Designing a minibinder against a Clp R domain-containing protein

The target was a Clp R domain-containing protein from Chloroflexota, and the sequence used may represent just one of its domains. The binder was a miniprotein of 94 residues.

Target sequence: MMEQVNLLPMTPEAEAAMRFAYQEAVRLHHQELGTKHMLLGLMAVRESAAGKVLYRLGLELEPTRRMEKRLKHTDELKEPVKPKLNQPARTLLETAVKEAQEAGQQQIGTGHLLLALTKVENGVALDTLRHFEITPEQVQVYRQELLFGGG

Starting binder sequence: SLLDYLLYYFKNGFKSANAKYGEPKKKFMAALKAVEDADIDDEEEKDEAFDEVINKAQSPDSPLFFVLLYLQPDPDYDDALVIRVYRELAKEIA

Predicted structure:
Amino acid sequence: MMEQVNLLPMTPEAEAAMRFAYQEAVRLHHQELGTKHMLLGLMAVRESAAGKVLYRLGLELEPTRRMEKRLKHTDELKEPVKPKLNQPARTLLETAVKEAQEAGQQQIGTGHLLLALTKVENGVALDTLRHFEITPEQVQVYRQELLFGGG
Amino acid sequence: SLLDYLLYYFKNGFKSANAKYGEPKKKFMAALKAVEDADIDDEEEKDEAFDEVINKAQSPDSPLFFVLLYLQPDPDYDDALVIRVYRELAKEIA
Repeated sequence: MMEQVNLLPMTPEAEAAMRFAYQEAVRLHHQELGTKHMLLGLMAVRESAAGKVLYRLGLELEPTRRMEKRLKHTDELKEPVKPKLNQPARTLLETAVKEAQEAGQQQIGTGHLLLALTKVENGVALDTLRHFEITPEQVQVYRQELLFGGG
Repeated sequence: SLLDYLLYYFKNGFKSANAKYGEPKKKFMAALKAVEDADIDDEEEKDEAFDEVINKAQSPDSPLFFVLLYLQPDPDYDDALVIRVYRELAKEIA
């Protein structure tokens, strides 16, 4: 089945978050780019709406990065991986488009990505949030700032 | 199929497309066609030439990075299948 993809442009900050997520998956030799990498990317863009909210909620980039395991024993001898979006990450992007559209906005920002991330129930990023005792509901308290706070 | 998806996308552009993607798309398509048209007899060498073009367009520094990242199929597609799909795309370019 052929579907027409209507992907909104991203803000520079959302692009930076996605680039960081991709580069993290490469560094870890992960063949899939998943919601956990996207969360790291959002944390890395500290001055964006999502970065500020995540920092206020107590997430720090380096401790969270250390939770992720690099694939062992084959990565020293192999070419760099080219990570591909897994299904939860693809769902996250589609959900972020819906968040932006419902808010009457024309770009996907880091705020839309974070709000969407909390709604992807099968995304492993939620396990990371739970590890730090952060609930989707706590993130949703910041909905207005995430939608309209820039970045 | 991935080939059908890519053909549709590249023929029709993005519905929300802007000038950001138009010229990079044309350059990418031209590079694919240049490899297809090249006089390369060795199948592996031709695959490597396509892979080089694809990898450059898929890199984080490329203007097409996000589009091609999103359009890539599920992780079940291996790199060889992706190369083959882009080779078929190159043959379909008008």

The site on the target comprised an N-terminal loop from Met2 to Met10, a helical face bearing Glu15, Met18, Arg19 and Tyr22, a loop from Lys82 to Leu85, and a further helical stretch including Arg90 and Leu93. The starting binder laid its fourth helix across this surface, with its first helix near the target's N-terminus. All structures and outcomes described here were computed rather than measured, and real binding may differ. Each mutant was made from the best design so far and compared with it.

1. The Phe65 to Met mutant looked, in prediction, like neither a better nor a worse binder than the starting design. In the binder's fourth helix, Phe65 had rested against the target's Arg19 and Tyr22, and methionine reached the same residues. A flexible nonpolar chain apparently served about as well as an aromatic ring. Phe65 was retained.

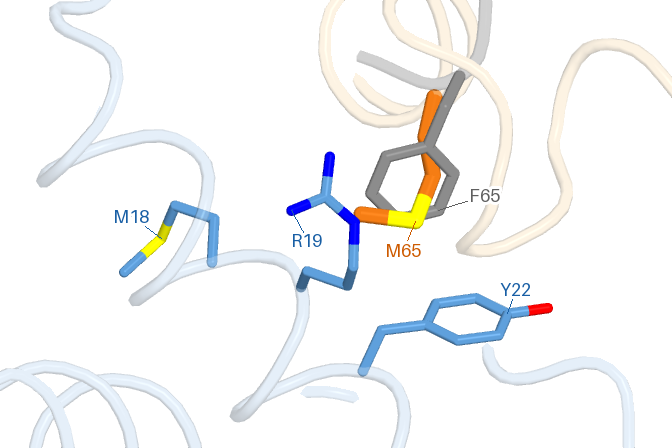
Phe65 to Met beside target Met18, Arg19 and Tyr22, with the old side chain in gray, the new one in orange and target residues in blue. Only one of the repeated predictions is pictured each time, with dashes for its possible hydrogen bonds; the description keeps to bonds found in a majority of the models.

2. Changing Asp4 to Glu was predicted to leave binding about the same. Neither side chain at this position in the first helix made a lasting contact with the target, so lengthening it while keeping its charge had little to act on. The mutation was not adopted.

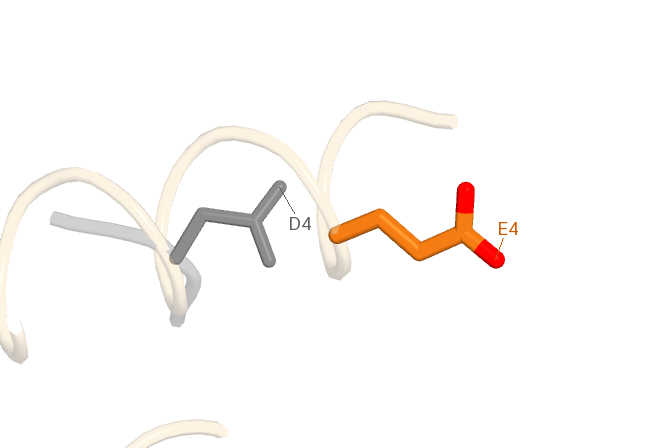
Asp4 to Glu, with no target residue near enough to be drawn.

3. The mutant combining Gly13 to Gln and Pro75 to Trp was expected to bind about equally well. In the first helix, Gly13 had only grazed the target's Gln4, whereas glutamine hydrogen-bonded to the backbone of target Val5. In a binder loop, Pro75 had lain against target Glu32 and Asn86, while tryptophan met Met2 instead. The new contacts brought no net advantage, and neither mutation was kept.

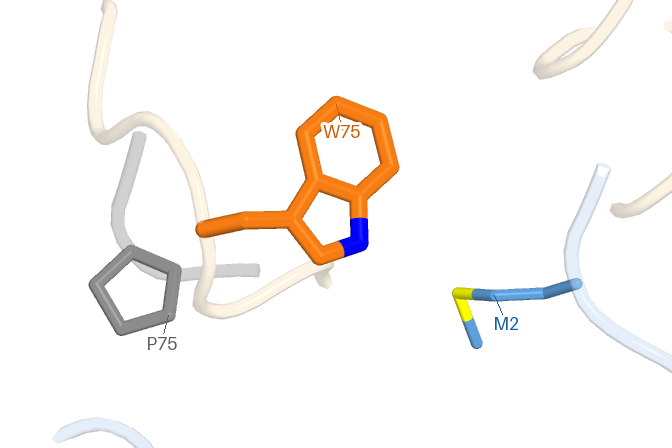
Pro75 to Trp, shown with target Met2.

4. For the Ser16 to Gln mutant, the predicted strength of binding grew. Ser16, in the first helix, had brushed the target's Asn6, and the longer glutamine lightly touched Gln4, Val5 and Asn6. Nearby, binder Tyr9 gained packing and a backbone hydrogen bond with target Gln4, while binder Tyr5 moved from target Met2 to Met1. Since glutamine itself made so little contact, the benefit may have come from the way the helix settled against the target's N-terminal loop. This mutant became the best design so far.

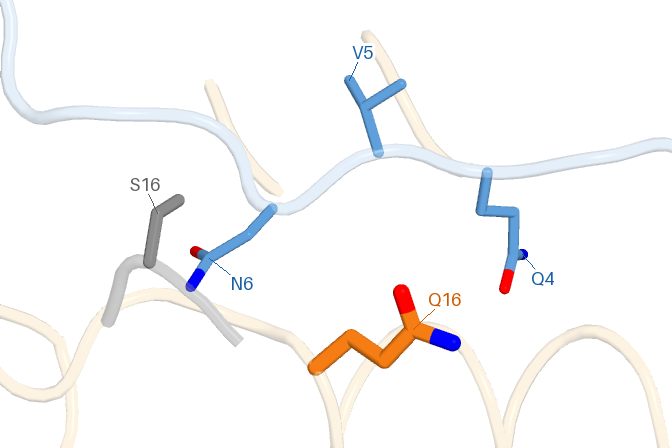
Ser16 to Gln beside target Gln4, Val5 and Asn6.

5. The mutant carrying Phe14 to Leu and Phe66 to Val looked like a better binder in the model. Position 14, in the first helix, had no sustained target contact in either form. In the fourth helix, Phe66 had packed against target Met10, Glu15 and Met18, and valine kept only the methionines. Binder Phe65 now also reached Met18, while binder Gln16 and Asn18 formed hydrogen bonds with target Asn6 and Leu7, respectively. A smaller residue at 66 may have allowed a closer fit, although the two mutations were not tested apart. Both were carried forward.

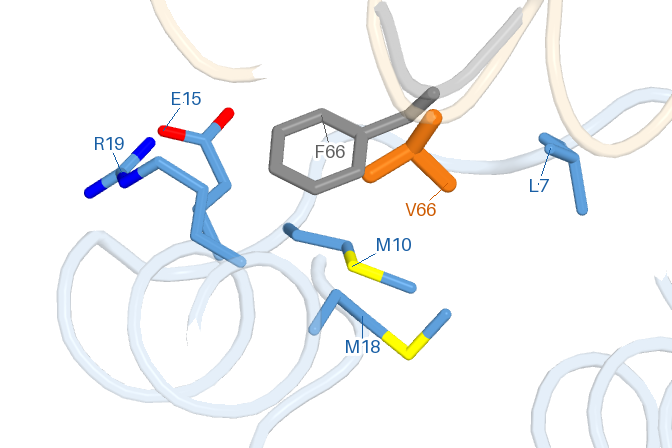
Phe66 to Val among target Leu7, Met10, Glu15, Met18 and Arg19.

6. Introducing Pro60 to Ile with Tyr70 to Phe led to a large predicted loss of binding. The binder's loop residue Pro60 had rested on target Tyr22. Tyr70, in the fourth helix, had packed against target Arg90, Leu93 and Glu94, with side-chain hydrogen bonds to Glu94 and the Val5 backbone. The mutant could not be placed reliably on the target. Removing the tyrosine hydroxyl or the proline's constraint on the loop could each have contributed, and both mutations were discarded.

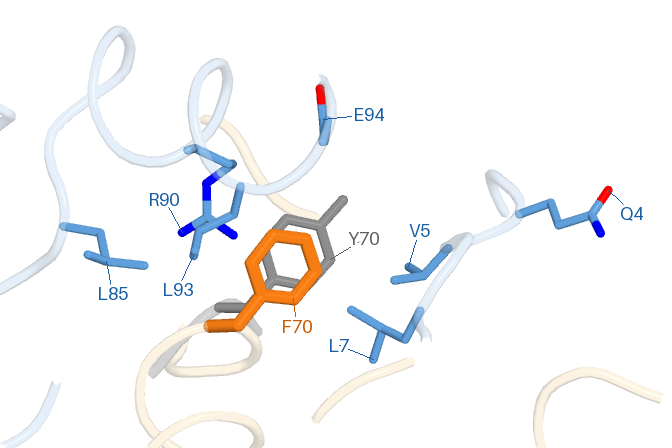
Tyr70 to Phe, with target residues including Val5, Arg90, Leu93 and Glu94.

7. The mutant with Gln72 to Glu and Tyr77 to Phe bound about equally well, according to the prediction. Both loop positions kept their backbone hydrogen bonds, from 72 to target Arg90 and from 77 to target Lys84, as such bonds need no particular side chain. Glutamate added a salt bridge to Lys84, and phenylalanine touched target Met2. The salt bridge may have been worth little because water competes for surface charges. Neither change was retained.

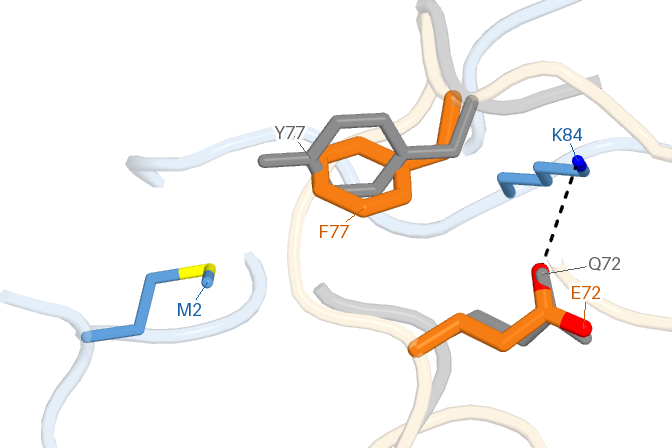
Gln72 to Glu and Tyr77 to Phe, with target Met2 and Lys84.

8. With Val66 to Thr and Pro73 to Ala, the computed strength of binding fell sharply. Threonine kept valine's contact with target Met10 and hydrogen-bonded to Glu15, but no longer touched Met18. The loop residue Pro73 had just reached target Arg90, whereas alanine packed against Leu93. The binder shifted, and its Tyr9 and Asn12 lost their hold on target Gln4. A hydroxyl beside the methionines, a looser loop, or both might have been responsible. The pair was dropped.

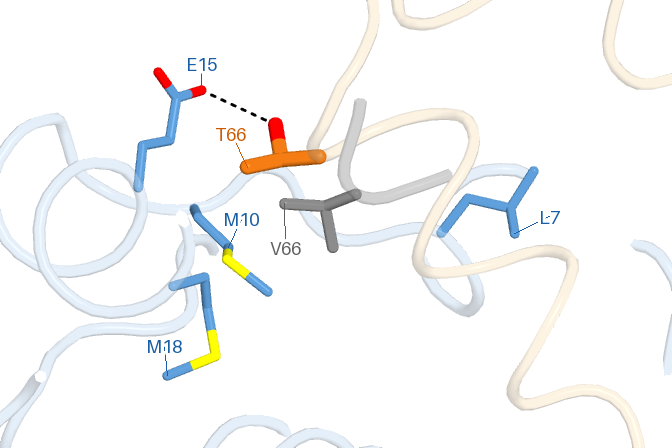
Val66 to Thr near target Leu7, Met10, Glu15 and Met18.

9. The Ala80 to Lys mutant appeared in the model to be neither stronger nor weaker than the best design so far. Neither residue at this position in the fifth helix stayed in touch with the target, so the added positive charge presumably had no partner there. Ala80 remained.

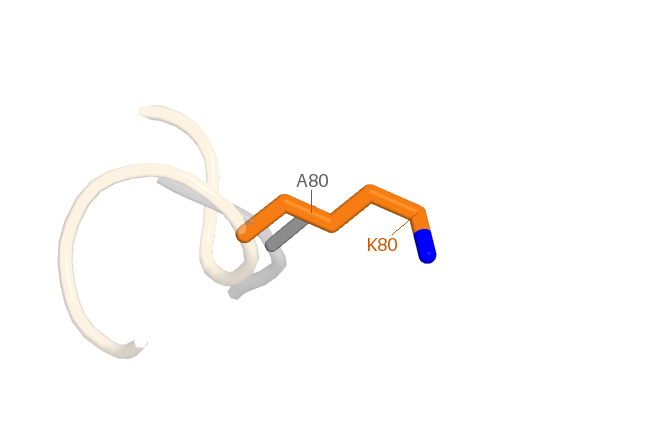
Ala80 to Lys, with no target residue within drawing range.

10. Making Val66 to Ala together with Leu69 to His was predicted to cost a great deal of binding. These fourth-helix residues had covered neighboring nonpolar surfaces, Val66 on target Met10 and Met18, and Leu69 on target Tyr22 and Leu85. No dependable bound arrangement emerged for the mutant. Alanine may have been too small to fill the space and histidine too polar for its surroundings, though their effects could not be separated. Neither was kept.

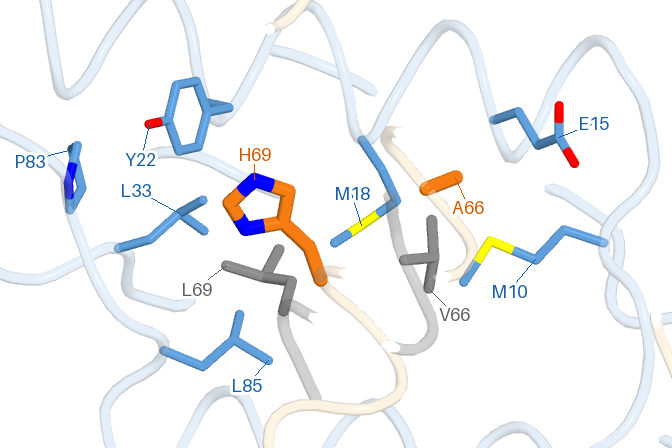
Val66 to Ala and Leu69 to His, with target residues including Met10, Met18, Tyr22 and Leu85.

11. The mutant pairing Tyr9 to Phe with Pro73 to Arg was expected to bind far worse. In the first helix, Tyr9 had engaged target Gln4 and hydrogen-bonded to Arg90, while phenylalanine lay against Leu7, Leu8 and Pro9. Unlike the lightly touching proline, arginine packed against target Arg90 and Leu93 and bonded to the Asn6 backbone. These contacts came with a displaced binder, whose Gln16 and Asn18 lost their hydrogen bonds to the N-terminal loop. The mutant was set aside.

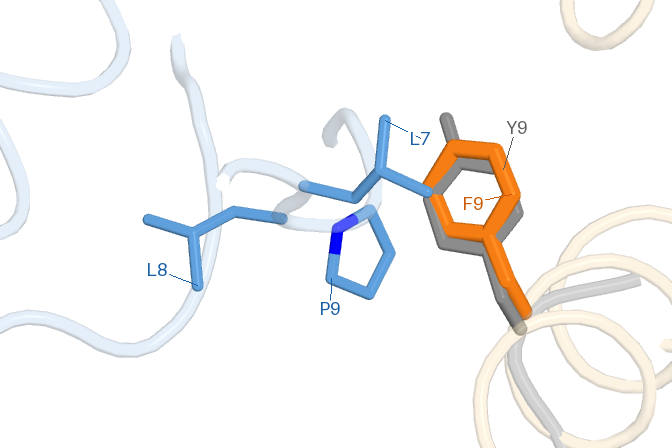
Tyr9 to Phe beside target Leu7, Leu8 and Pro9.

12. For Tyr9 to Ser combined with Pro60 to Glu, predicted binding weakened greatly. Serine gave up the tyrosine's contacts with target Gln4 and Arg90 and scarcely reached Met2. Glutamate kept the proline's packing on target Tyr22 and added contact with Gln23 and a backbone hydrogen bond to Arg19, but binder Phe65 lost target Met18. The loss of bulk at 9 or of rigidity at 60 may have outweighed the additions. Both mutations were rejected.

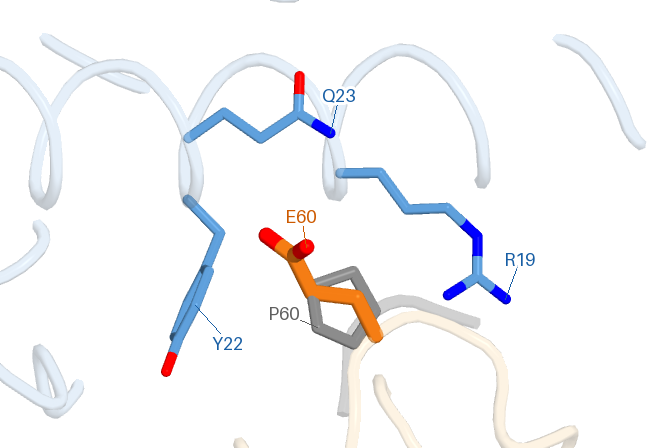
Pro60 to Glu, with target Arg19, Tyr22 and Gln23.

13. The mutant with Phe65 to Tyr and Pro73 to Ser looked like a much poorer binder in the prediction. Phe65 had packed against target Met18, Arg19 and Tyr22, and Pro73 had skimmed Arg90, but the mutant's position on the target was too uncertain to assign contacts. A hydroxyl may have been unwelcome at 65, where nonpolar methionine had been tolerated. However, every mutant lacking Pro73 had fared badly, so that change was equally suspect. Neither was adopted.

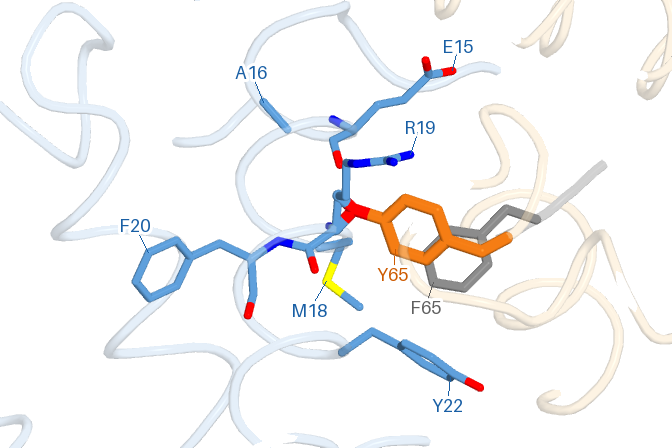
Phe65 to Tyr among target residues including Met18, Arg19 and Tyr22.

14. Taking on Tyr9 to Trp and Pro75 to Asp produced no clear change in computed binding. Tryptophan exchanged the tyrosine's contacts with target Gln4 and Arg90 for packing on Val5. Aspartate replaced the proline's packing on target Glu32 and Lys84 with a salt bridge to Lys84. Binder Asn12 and Gln16 also switched their hydrogen bonds to the Val5 backbone. The particular bonds made by Tyr9 therefore seemed replaceable, at least in this pairing. The best design so far was unchanged.

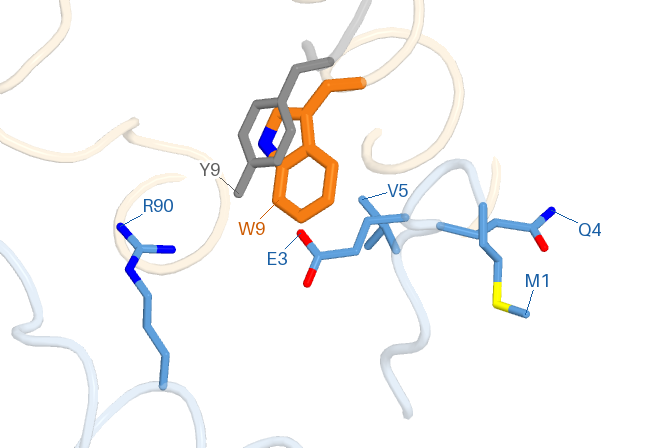
Tyr9 to Trp near target residues including Gln4, Val5 and Arg90.

15. The mutant bearing Tyr9 to Asn and Pro60 to Tyr bound much more weakly in the model. Asparagine kept none of Tyr9's target contacts, and binder Gln16 and Asn18 lost their bonds to the N-terminal loop. Tyrosine at 60 made the same contacts with target Arg19, Tyr22 and Gln23 as glutamate had, and binder Phe65 again lost target Met18. The result echoed mutant 12, likewise without showing which position mattered more. The pair was discarded.

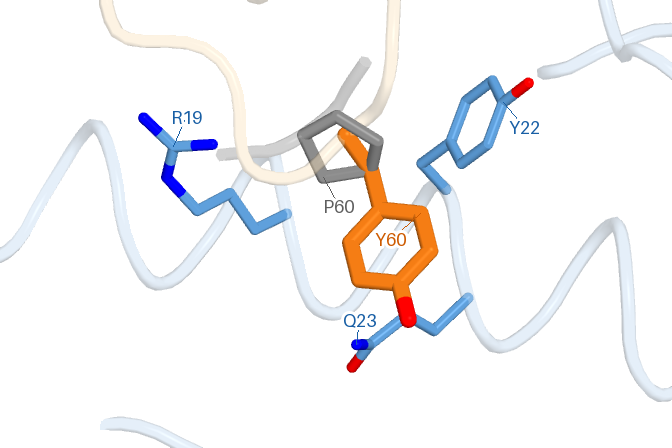
Pro60 to Tyr beside target Arg19, Tyr22 and Gln23.

16. With Lys20 to Ile and Leu69 to Met, the expected strength of binding declined. The binder's loop residue Lys20 had formed a salt bridge with target Glu15 and a hydrogen bond to the Met10 backbone. Isoleucine could make neither and simply packed against Leu8 and Pro9. Methionine at 69 kept target Leu85 but traded Tyr22 for Met18. Losing the charge pair or the packing on Tyr22 could explain the decline, and neither mutation was retained.

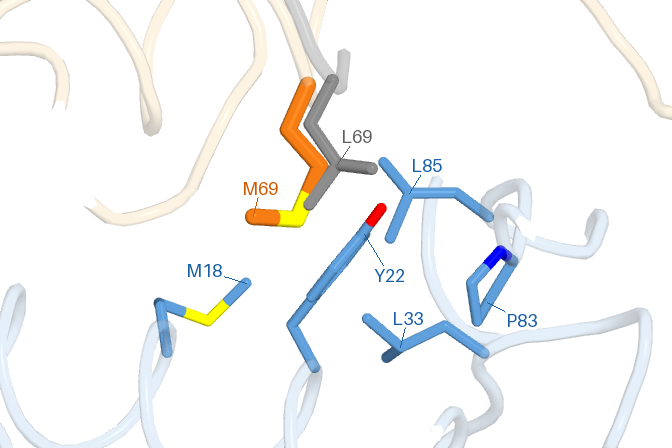
Leu69 to Met among target Met18, Tyr22, Leu33, Pro83 and Leu85.

17. The mutant carrying Tyr70 to Arg and Asp74 to Lys looked like a better binder than the best design so far, as modelled. Arginine gave up the tyrosine's contacts with target Val5, Arg90, Leu93 and Glu94. It instead packed against Leu7 and Met10 and hydrogen-bonded to the backbone of Asn6 and Leu8, a role suited to its long stem and donor-rich tip. Loop position 74 remained marginal, grazing target Arg90 in place of Lys84. The binder shifted, bringing its Tyr9 and Gln16 onto target Val5. The contacts pointed to Arg70 as the likelier contributor, although it was never tested alone. Both mutations were kept.

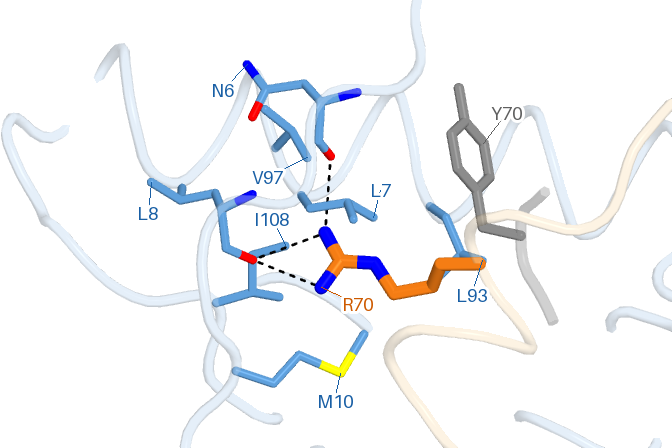
Tyr70 to Arg, with target residues including Asn6, Leu7, Leu8 and Met10.

Mutant 17 was the best design overall, combining Phe14 to Leu, Ser16 to Gln, Phe66 to Val, Tyr70 to Arg and Asp74 to Lys. It was predicted to bind far better than the starting design, and its interface was modelled with confidence.

Final binder sequence: SLLDYLLYYFKNGLKQANAKYGEPKKKFMAALKAVEDADIDDEEEKDEAFDEVINKAQSPDSPLFVVLLRLQPKPDYDDALVIRVYRELAKEIA

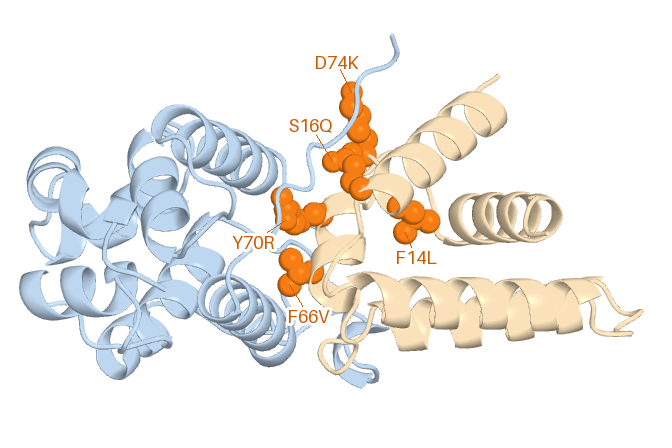
The final complex, with the target in pale blue, the binder in pale orange and side chains that differ from the start as orange spheres.

The predictions favored a binder whose fourth helix presented a nonpolar face to this target. That meant phenylalanine or methionine at 65 against target Arg19 and Tyr22, a compact valine at 66 against Met10, and leucine at 69 against Tyr22, Leu33 and Leu85. They also favored hydrogen-bond donors able to reach the backbone of the target's N-terminal loop, supplied by binder Gln16 and Arg70, along with tyrosine or perhaps tryptophan at 9 against target Val5. Around this core, binder Lys20 paired with target Glu15 and binder Asp79 with target Lys84, while the binder's prolines at 60 and 73 met target Tyr22 and Arg90, respectively.

The predictions argued against replacing either of those prolines, putting polar side chains at 65, 66 or 69, shrinking position 9 or 66 further, or removing the charge at 20. Each of these cautions rested on double mutants, so none was established for one position alone. Changes away from the interface at 4 and 80, and extra salt bridges to target Lys84, brought no predicted gain.